Interviewer: The binder, an antibody Fv, covers a largely helical surface of the protein phosphatase 5 catalytic subunit, where a hydrophobic patch lies beside a short loop and exposed arginines.

The target sequence is: AKDYENAIKFYSQAIELNPSNAIYYGNRSLAYLRTECYGYALADATRAIELDKKYIKGYYRRAASNMALGKFRAALRDYETILSGSVGQGEGPGP

The starting design is: VH: EVQLLESGGGLEQPGGSLRLSCVVSGFTFRDYTMNWVRQAPGKGLEWVAIIFTYVPKTYHADSVKGRFTISRDDSKNTLFLQMNNLRAEDTAVYYCTTESYSRSEEGMAFWGQGTLVTVSS VL: DIVMTQSPLSLPVSPGEPASISCRSTQSLLVNGDNELDWYLQKPGQSPQLLIYLASKRASGVPDRFSGSGSGTYFTLKISRVEAEDFGVYYCVQGLIAPLTFGQGTKLEIK

Co-folded model of the target and the binder:
Amino acid sequence: AKDYENAIKFYSQAIELNPSNAIYYGNRSLAYLRTECYGYALADATRAIELDKKYIKGYYRRAASNMALGKFRAALRDYETILSGSVGQGEGPGP
Amino acid sequence: EVQLLESGGGLEQPGGSLRLSCVVSGFTFRDYTMNWVRQAPGKGLEWVAIIFTYVPKTYHADSVKGRFTISRDDSKNTLFLQMNNLRAEDTAVYYCTTESYSRSEEGMAFWGQGTLVTVSS
Amino acid sequence: DIVMTQSPLSLPVSPGEPASISCRSTQSLLVNGDNELDWYLQKPGQSPQLLIYLASKRASGVPDRFSGSGSGTYFTLKISRVEAEDFGVYYCVQGLIAPLTFGQGTKLEIK
Repeated sequence: AKDYENAIKFYSQAIELNPSNAIYYGNRSLAYLRTECYGYALADATRAIELDKKYIKGYYRRAASNMALGKFRAALRDYETILSGSVGQGEGPGP
Repeated sequence: EVQLLESGGGLEQPGGSLRLSCVVSGFTFRDYTMNWVRQAPGKGLEWVAIIFTYVPKTYHADSVKGRFTISRDDSKNTLFLQMNNLRAEDTAVYYCTTESYSRSEEGMAFWGQGTLVTVSS
Repeated sequence: DIVMTQSPLSLPVSPGEPASISCRSTQSLLVNGDNELDWYLQKPGQSPQLLIYLASKRASGVPDRFSGSGSGTYFTLKISRVEAEDFGVYYCVQGLIAPLTFGQGTKLEIK
């Protein structure tokens, strides 16, 4: 919990310095998921995907966020995008 | 061709239990998210529960939460609904349905013919 | 829970005439450019069948006389010319957020 709060602070600062890095948003989204801030997690995952349509972890983060919010069809679309090979392959669900 | 065949309905007393089954053929069952939907006689449709394929997640309608449990056995292509502590208001035809999430088609595209559950004393 | 309200609840129509059914939700169904709204038809004695998904897309095998439109909280299903096989009860369903919720149904019946 404390590590995730520190991660949020770190990636927020990183985003201020480089707001076009999809990985920073993806990592902050994960920290928000782990702290149950699902709306913030969804927003960051969405932004990560907007920045890089090939960023597979972005789709996992958005799917998990939407599932936690009960938006199951939106989540299933992202899981299908990952599984159908519409984006880059080689990574499964991340921690 | 896709077939969804419900079974396990029947007459039961309040407080009793039933287990509904839905055997699926004509597609790769483990790739599909599945629902139960019910319709009381002369009434509209009511969603009951959903079970996802990609994550170990289920949701149940508040009216059945704690009493009904949706489950699946992918090795047998079978969807289940365990119905405990039945009430008169559970009387309905119960349908199993698929949930598609493809951008080319989504929604409950395939429905079984339904199985009637009657709960009365 | 999102409440879905259909209008009218009963719609008498003669074959060959147009029909229009509306559906209103208590919350916007728009997410990422998609409206999570389905339309189903239940013919007498049959299981429901999917007609329209994502508010405006026809399901496989659905004739082009069926069209869906709308966005946000207000949606319409139109039949440009009603055929004999179109009679039954029409339901809208929000698919945005669990629990899925149905409208009350609109019975399309012979005038």

How do they meet?

Designer: Every structure and binding outcome here comes from computation, not measurement. Numbering is sequential along each chain; binder residues carry HC or LC, for heavy or light chain, and the rest are the target's. The second HC loop covers M67, F72, L76 and Y79, the third LC loop meets G70 and K71, and acidic residues from both chains pair with R73 and R77.

Interviewer: What does HC Y59S + LC L54E do?

Designer: Predicted binding is weaker, so the start remains the baseline. There, HC Y59 hydrogen-bonds to the M67 backbone and LC L54 grazes R77. The variant cannot be placed reliably on the target, so its contacts offer no explanation.

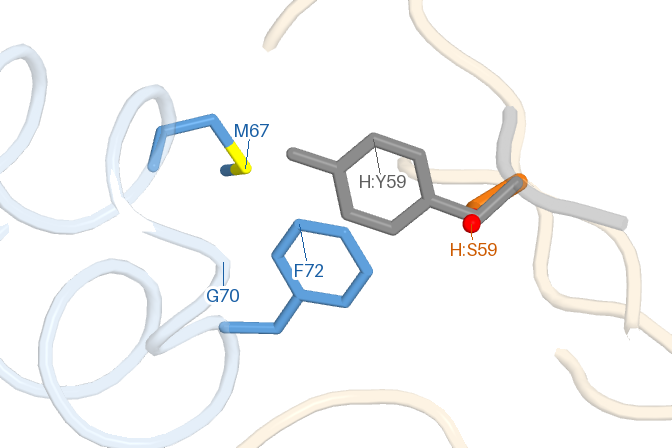
HC Y59S near M67, G70 and F72, with the old side chain gray, the new one orange and target residues blue. Dashes in these pictures mark polar contacts in a single prediction; the text goes by what most predictions agree on, which may be fewer bonds.

Interviewer: And HC F52L + HC E106A?

Designer: It is far superior by the score and becomes the baseline. HC L52 covers M67, F72 and L76 as the phenylalanine did. HC A106 gives up a salt bridge to R77, while HC Y101 gains contact with R73 and R77. Smaller side chains may let the loops settle better, though neither mutation can be credited alone.

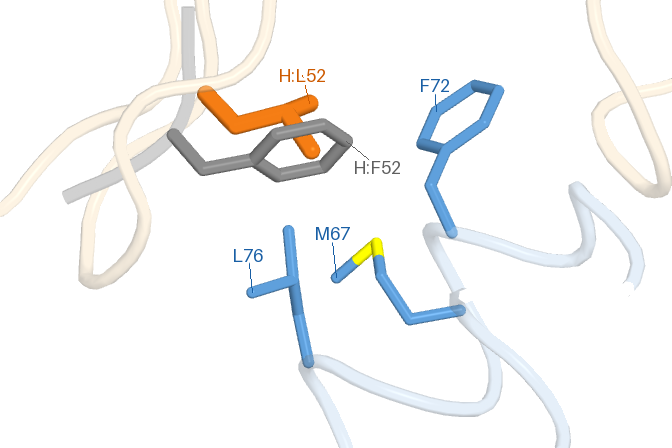
HC F52L beside M67, F72 and L76.

Interviewer: How does HC Y54L + HC Y59P fare?

Designer: The pair is computed to be unfavorable. HC L54 keeps L76 and L83 but loses Y79 and the hydrogen bond to E80. HC P59 loses the tyrosine's contact with F72, and proline may also strain the backbone.

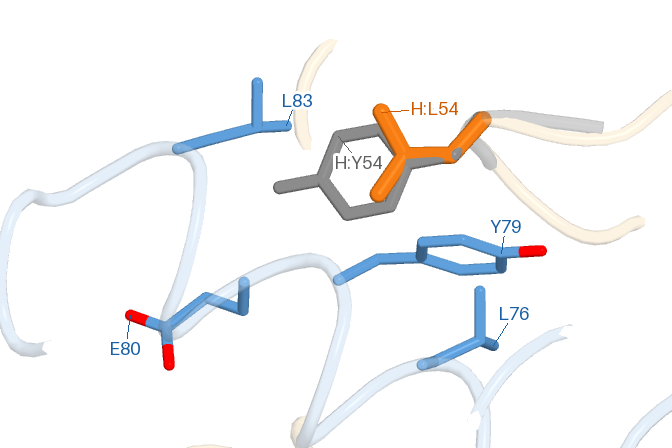
HC Y54L with L76, Y79, E80 and L83.

Interviewer: What about LC L96Q + LC L100M?

Designer: This variant is inferior by the score. LC L96 rests against K71, which the glutamine only skims, while LC M100 retains the contact with F72. Looser packing may outweigh the hydrogen bonds gained elsewhere to the M67 and G70 backbones.

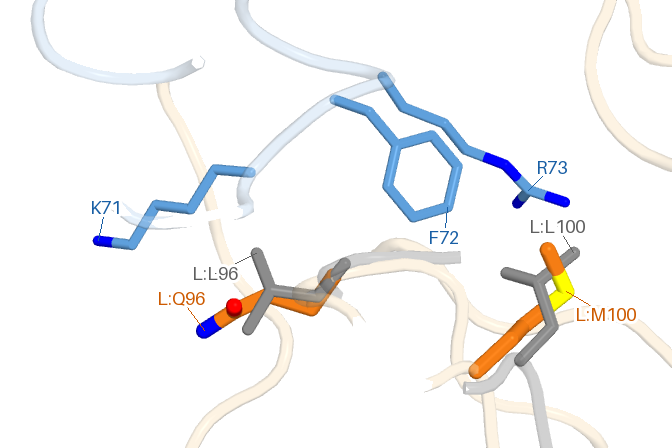
LC L96Q + LC L100M near K71, F72 and R73.

Interviewer: And LC L54I + LC L96Y?

Designer: Predicted binding is much weaker. LC Y96 keeps its contact with K71 and adds a hydrogen bond, but LC I54 largely withdraws from R77, and HC L52 loses L76. Lost packing may contribute, though it hardly explains so large a drop.

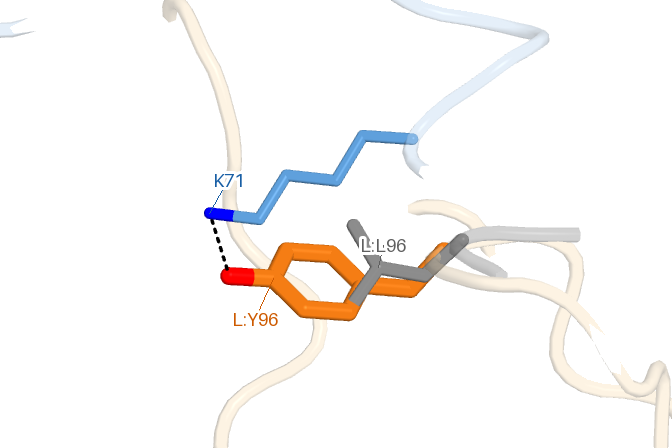
LC L96Y beside K71.

Interviewer: What happens with HC Y54N + HC Y59R + LC E36I + LC D38P?

Designer: It is computed to be highly unfavorable, and no dependable bound structure emerges. The mutations remove two tyrosines from the hydrophobic patch, along with the salt bridges from LC E36 to R73 and R77 and from LC D38 to R73. Leaving those arginines short of partners is plausibly costly.

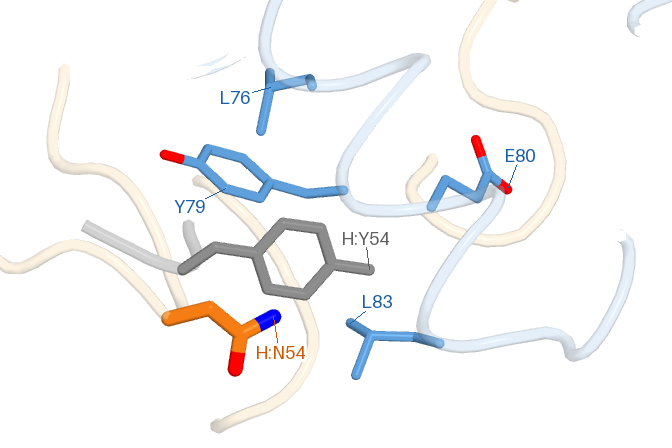
HC Y54N with L76, Y79, E80 and L83.

Interviewer: And HC S100K + LC L54Y?

Designer: By the score, it is far inferior. HC K100, like the serine, makes no lasting target contact. LC Y54 trades packing against R77 for a hydrogen bond, and HC Y101 loses its packing there too. An added positive charge near the arginines could also hurt.

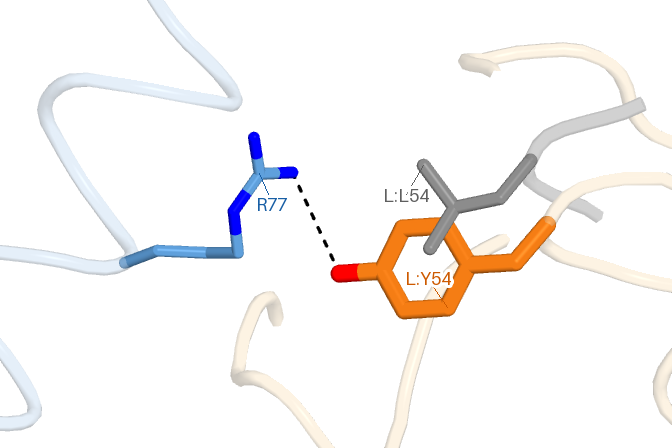
LC L54Y beside R77.

Interviewer: What comes of HC Y101P + LC N32T?

Designer: Predicted binding is essentially unchanged, so the baseline stands. HC P101 keeps L76 and gains E80 but loses R73 and R77, while LC T32 still meets R62. A new salt bridge from LC D34 to R77 may offset the losses.

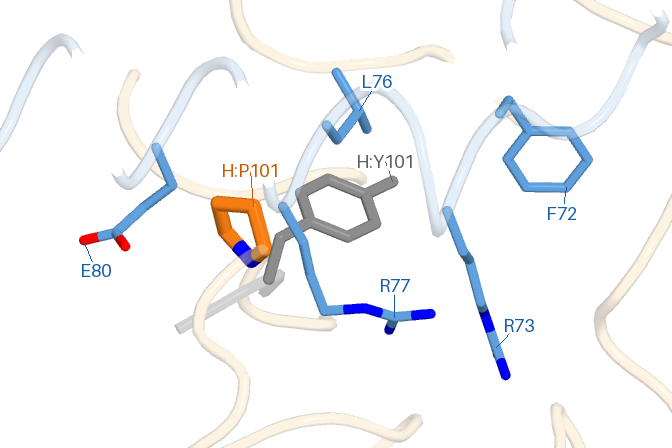
HC Y101P among F72, R73, L76, R77 and E80.

Interviewer: How about HC Y101H + LC V31H + LC D34L + LC G95A?

Designer: Predicted binding is stronger, and all four carry forward. HC H101 preserves the tyrosine's contacts and adds a hydrogen bond to E80. LC L34 and LC A95 turn glancing contacts into packing against R77 and R73 respectively, while LC H31 stays on A74. Arginine has a nonpolar stem, so covering it may help, but no single contribution is isolated.

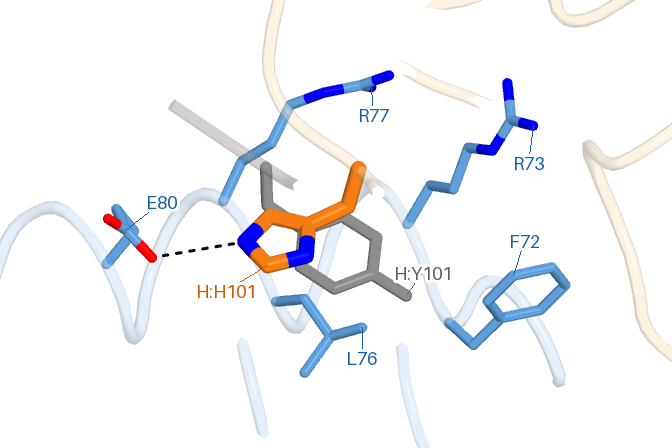
HC Y101H among F72, R73, L76, R77 and E80.

Interviewer: And HC K57I + HC Y59L?

Designer: That is computed to be unfavorable. HC I57 touches M67 as the lysine did. HC L59 also lies against M67, but loses G70 and has no hydroxyl for the hydrogen bond to the M67 backbone, which may be part of the cost.

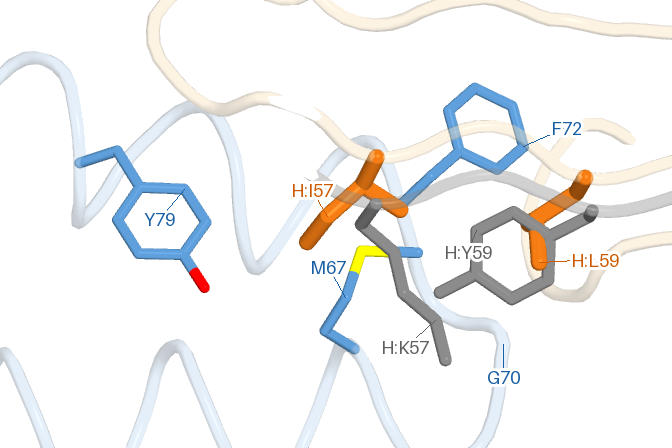
HC K57I + HC Y59L near M67, G70, F72 and Y79.

Interviewer: What does HC S102A + LC L54F do?

Designer: It is inferior by the score. Both positions sit at the fringe of the interface before and after, so the effect may be indirect: HC L52 loses L76, and HC H101 loses R73 and its backbone hydrogen bond to R77.

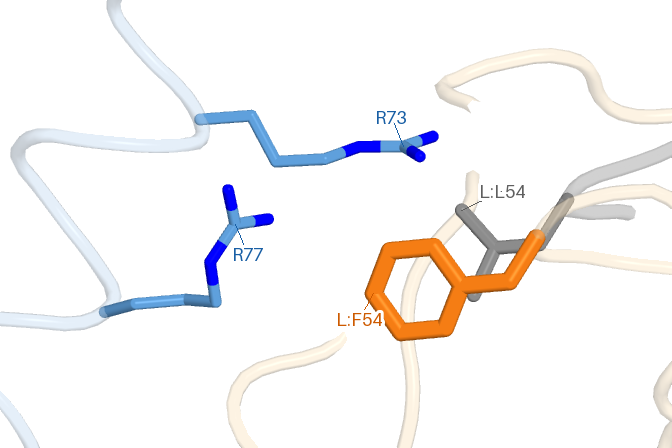
LC L54F near R73 and R77.

Interviewer: And LC I97V + LC A98V?

Designer: The pair is computed to be about neutral and is not kept. LC V97 still covers G70 and K71. LC V98 adds packing against G70 and F72 and retains the backbone-to-backbone hydrogen bond with G70, which involves no side chain.

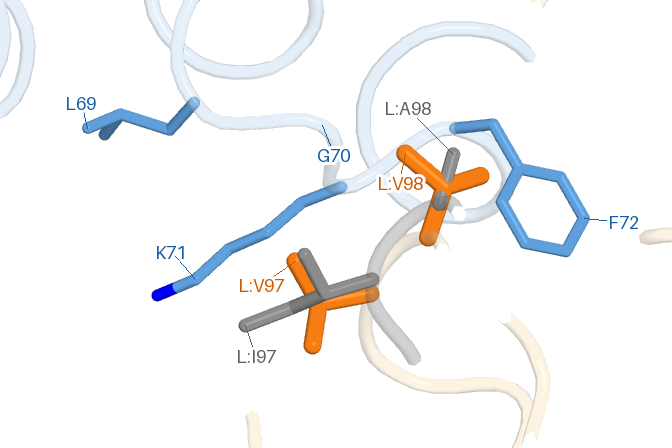
LC I97V + LC A98V along L69, G70, K71 and F72.

Interviewer: How does HC Y59S + HC S102Q + LC H31Y + LC I97Y fare?

Designer: Predicted binding is weaker. LC Y31 adds a hydrogen bond to N66, and LC Y97 adds one to K71 while shifting from G70 to L69. However, HC S59 exchanges G70 and the bond to M67 for F72, and HC Q102 loses a faint contact with R77. Removing HC Y59 may again matter.

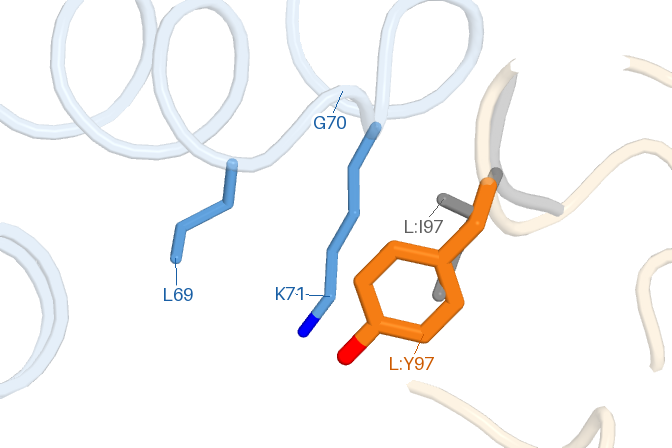
LC I97Y beside L69, G70 and K71.

Interviewer: What about HC E99T + HC S100I?

Designer: This variant is computed to be strongly unfavorable. HC E99 lies against F72 and forms a salt bridge with R73, which HC S100 just brushes. Neither replacement holds a target contact, and the lost charge pair is a likely cause.

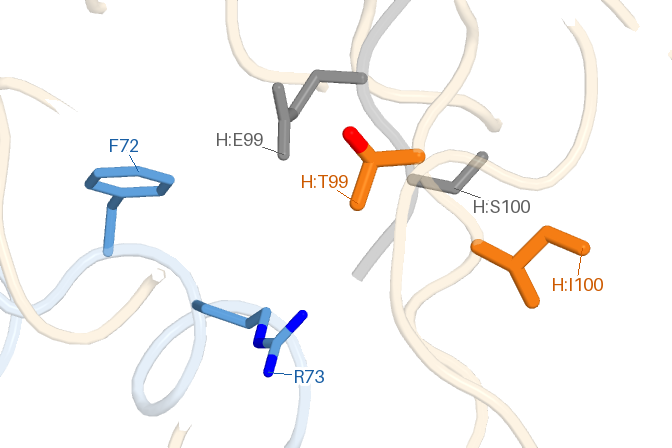
HC E99T + HC S100I near F72 and R73.

Interviewer: And HC V55M + HC A106Q?

Designer: It is far inferior by the score. HC M55 keeps M67 and Y79. Unlike the alanine, HC Q106 presses against R73 and R77 and hydrogen-bonds to the latter, while HC H101 loses both arginines. The longer side chain may be crowding out the histidine.

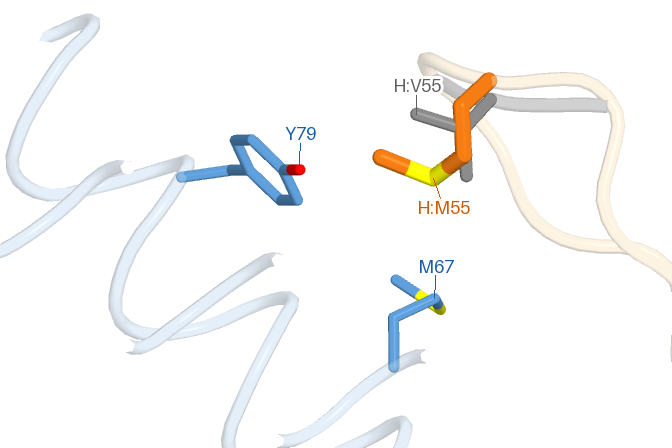
HC V55M beside M67 and Y79.

Interviewer: What happens with HC Y54L + LC N32Q?

Designer: It is computed to be favorable and becomes the baseline. HC L54 keeps L76 and E80 but loses Y79, L83 and the hydrogen bond to E80. Where the asparagine had no stable contact, LC Q32 reaches R62 and hydrogen-bonds to N66, and LC H31 now bonds to N66 too. HC Y54L also appears in an earlier, unfavorable variant, so the gain may come from the glutamine or the changed surroundings.

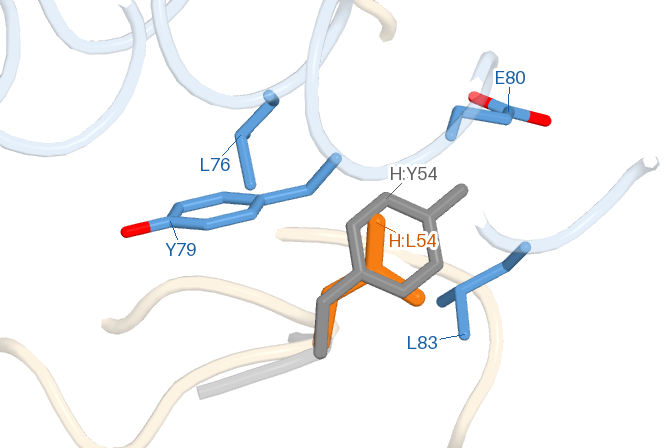
HC Y54L with L76, Y79, E80 and L83.

Interviewer: Which design is best overall?

Designer: This one, with predicted binding far stronger than at the start. It carries HC F52L + HC Y54L + HC Y101H + HC E106A + LC V31H + LC N32Q + LC D34L + LC G95A.

Its sequence is: VH: EVQLLESGGGLEQPGGSLRLSCVVSGFTFRDYTMNWVRQAPGKGLEWVAIILTLVPKTYHADSVKGRFTISRDDSKNTLFLQMNNLRAEDTAVYYCTTESHSRSEAGMAFWGQGTLVTVSS VL: DIVMTQSPLSLPVSPGEPASISCRSTQSLLHQGLNELDWYLQKPGQSPQLLIYLASKRASGVPDRFSGSGSGTYFTLKISRVEAEDFGVYYCVQALIAPLTFGQGTKLEIK

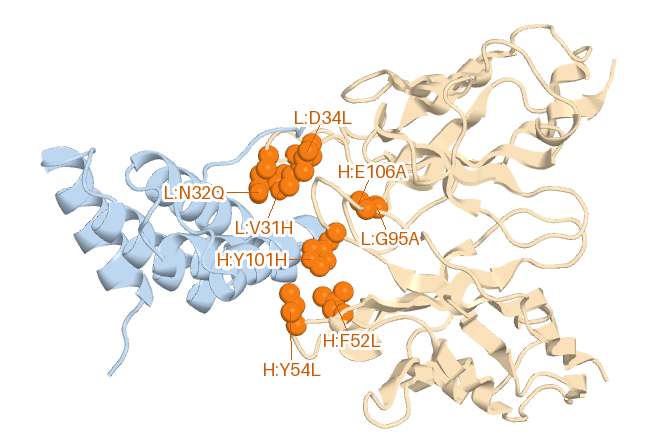
The whole final complex, with the target pale blue, the binder pale orange and side chains that differ from the start as orange spheres.

Interviewer: So what does this target want from a binder?

Designer: The mutations come in groups, so single-position lessons are inferences. The predictions favor acids at HC E99, LC E36 and LC D38 around R73 and R77, with nonpolar packing from LC L34 and LC A95. A small HC A106 appears to leave room for HC H101 to span both arginines, L76 and E80.

They also favor aliphatic side chains such as HC L52 over M67, F72 and L76, tyrosine at HC Y59, and hydrogen-bonding residues at LC H31 and LC Q32 facing N66. Conservative changes along G70 are tolerated.

They disfavor stripping those acids or enlarging HC A106, and every variant replacing HC Y59 or LC L54 is computed to be unfavorable. Extra hydrogen bonds alone do not ensure stronger predicted binding, particularly when existing packing is lost.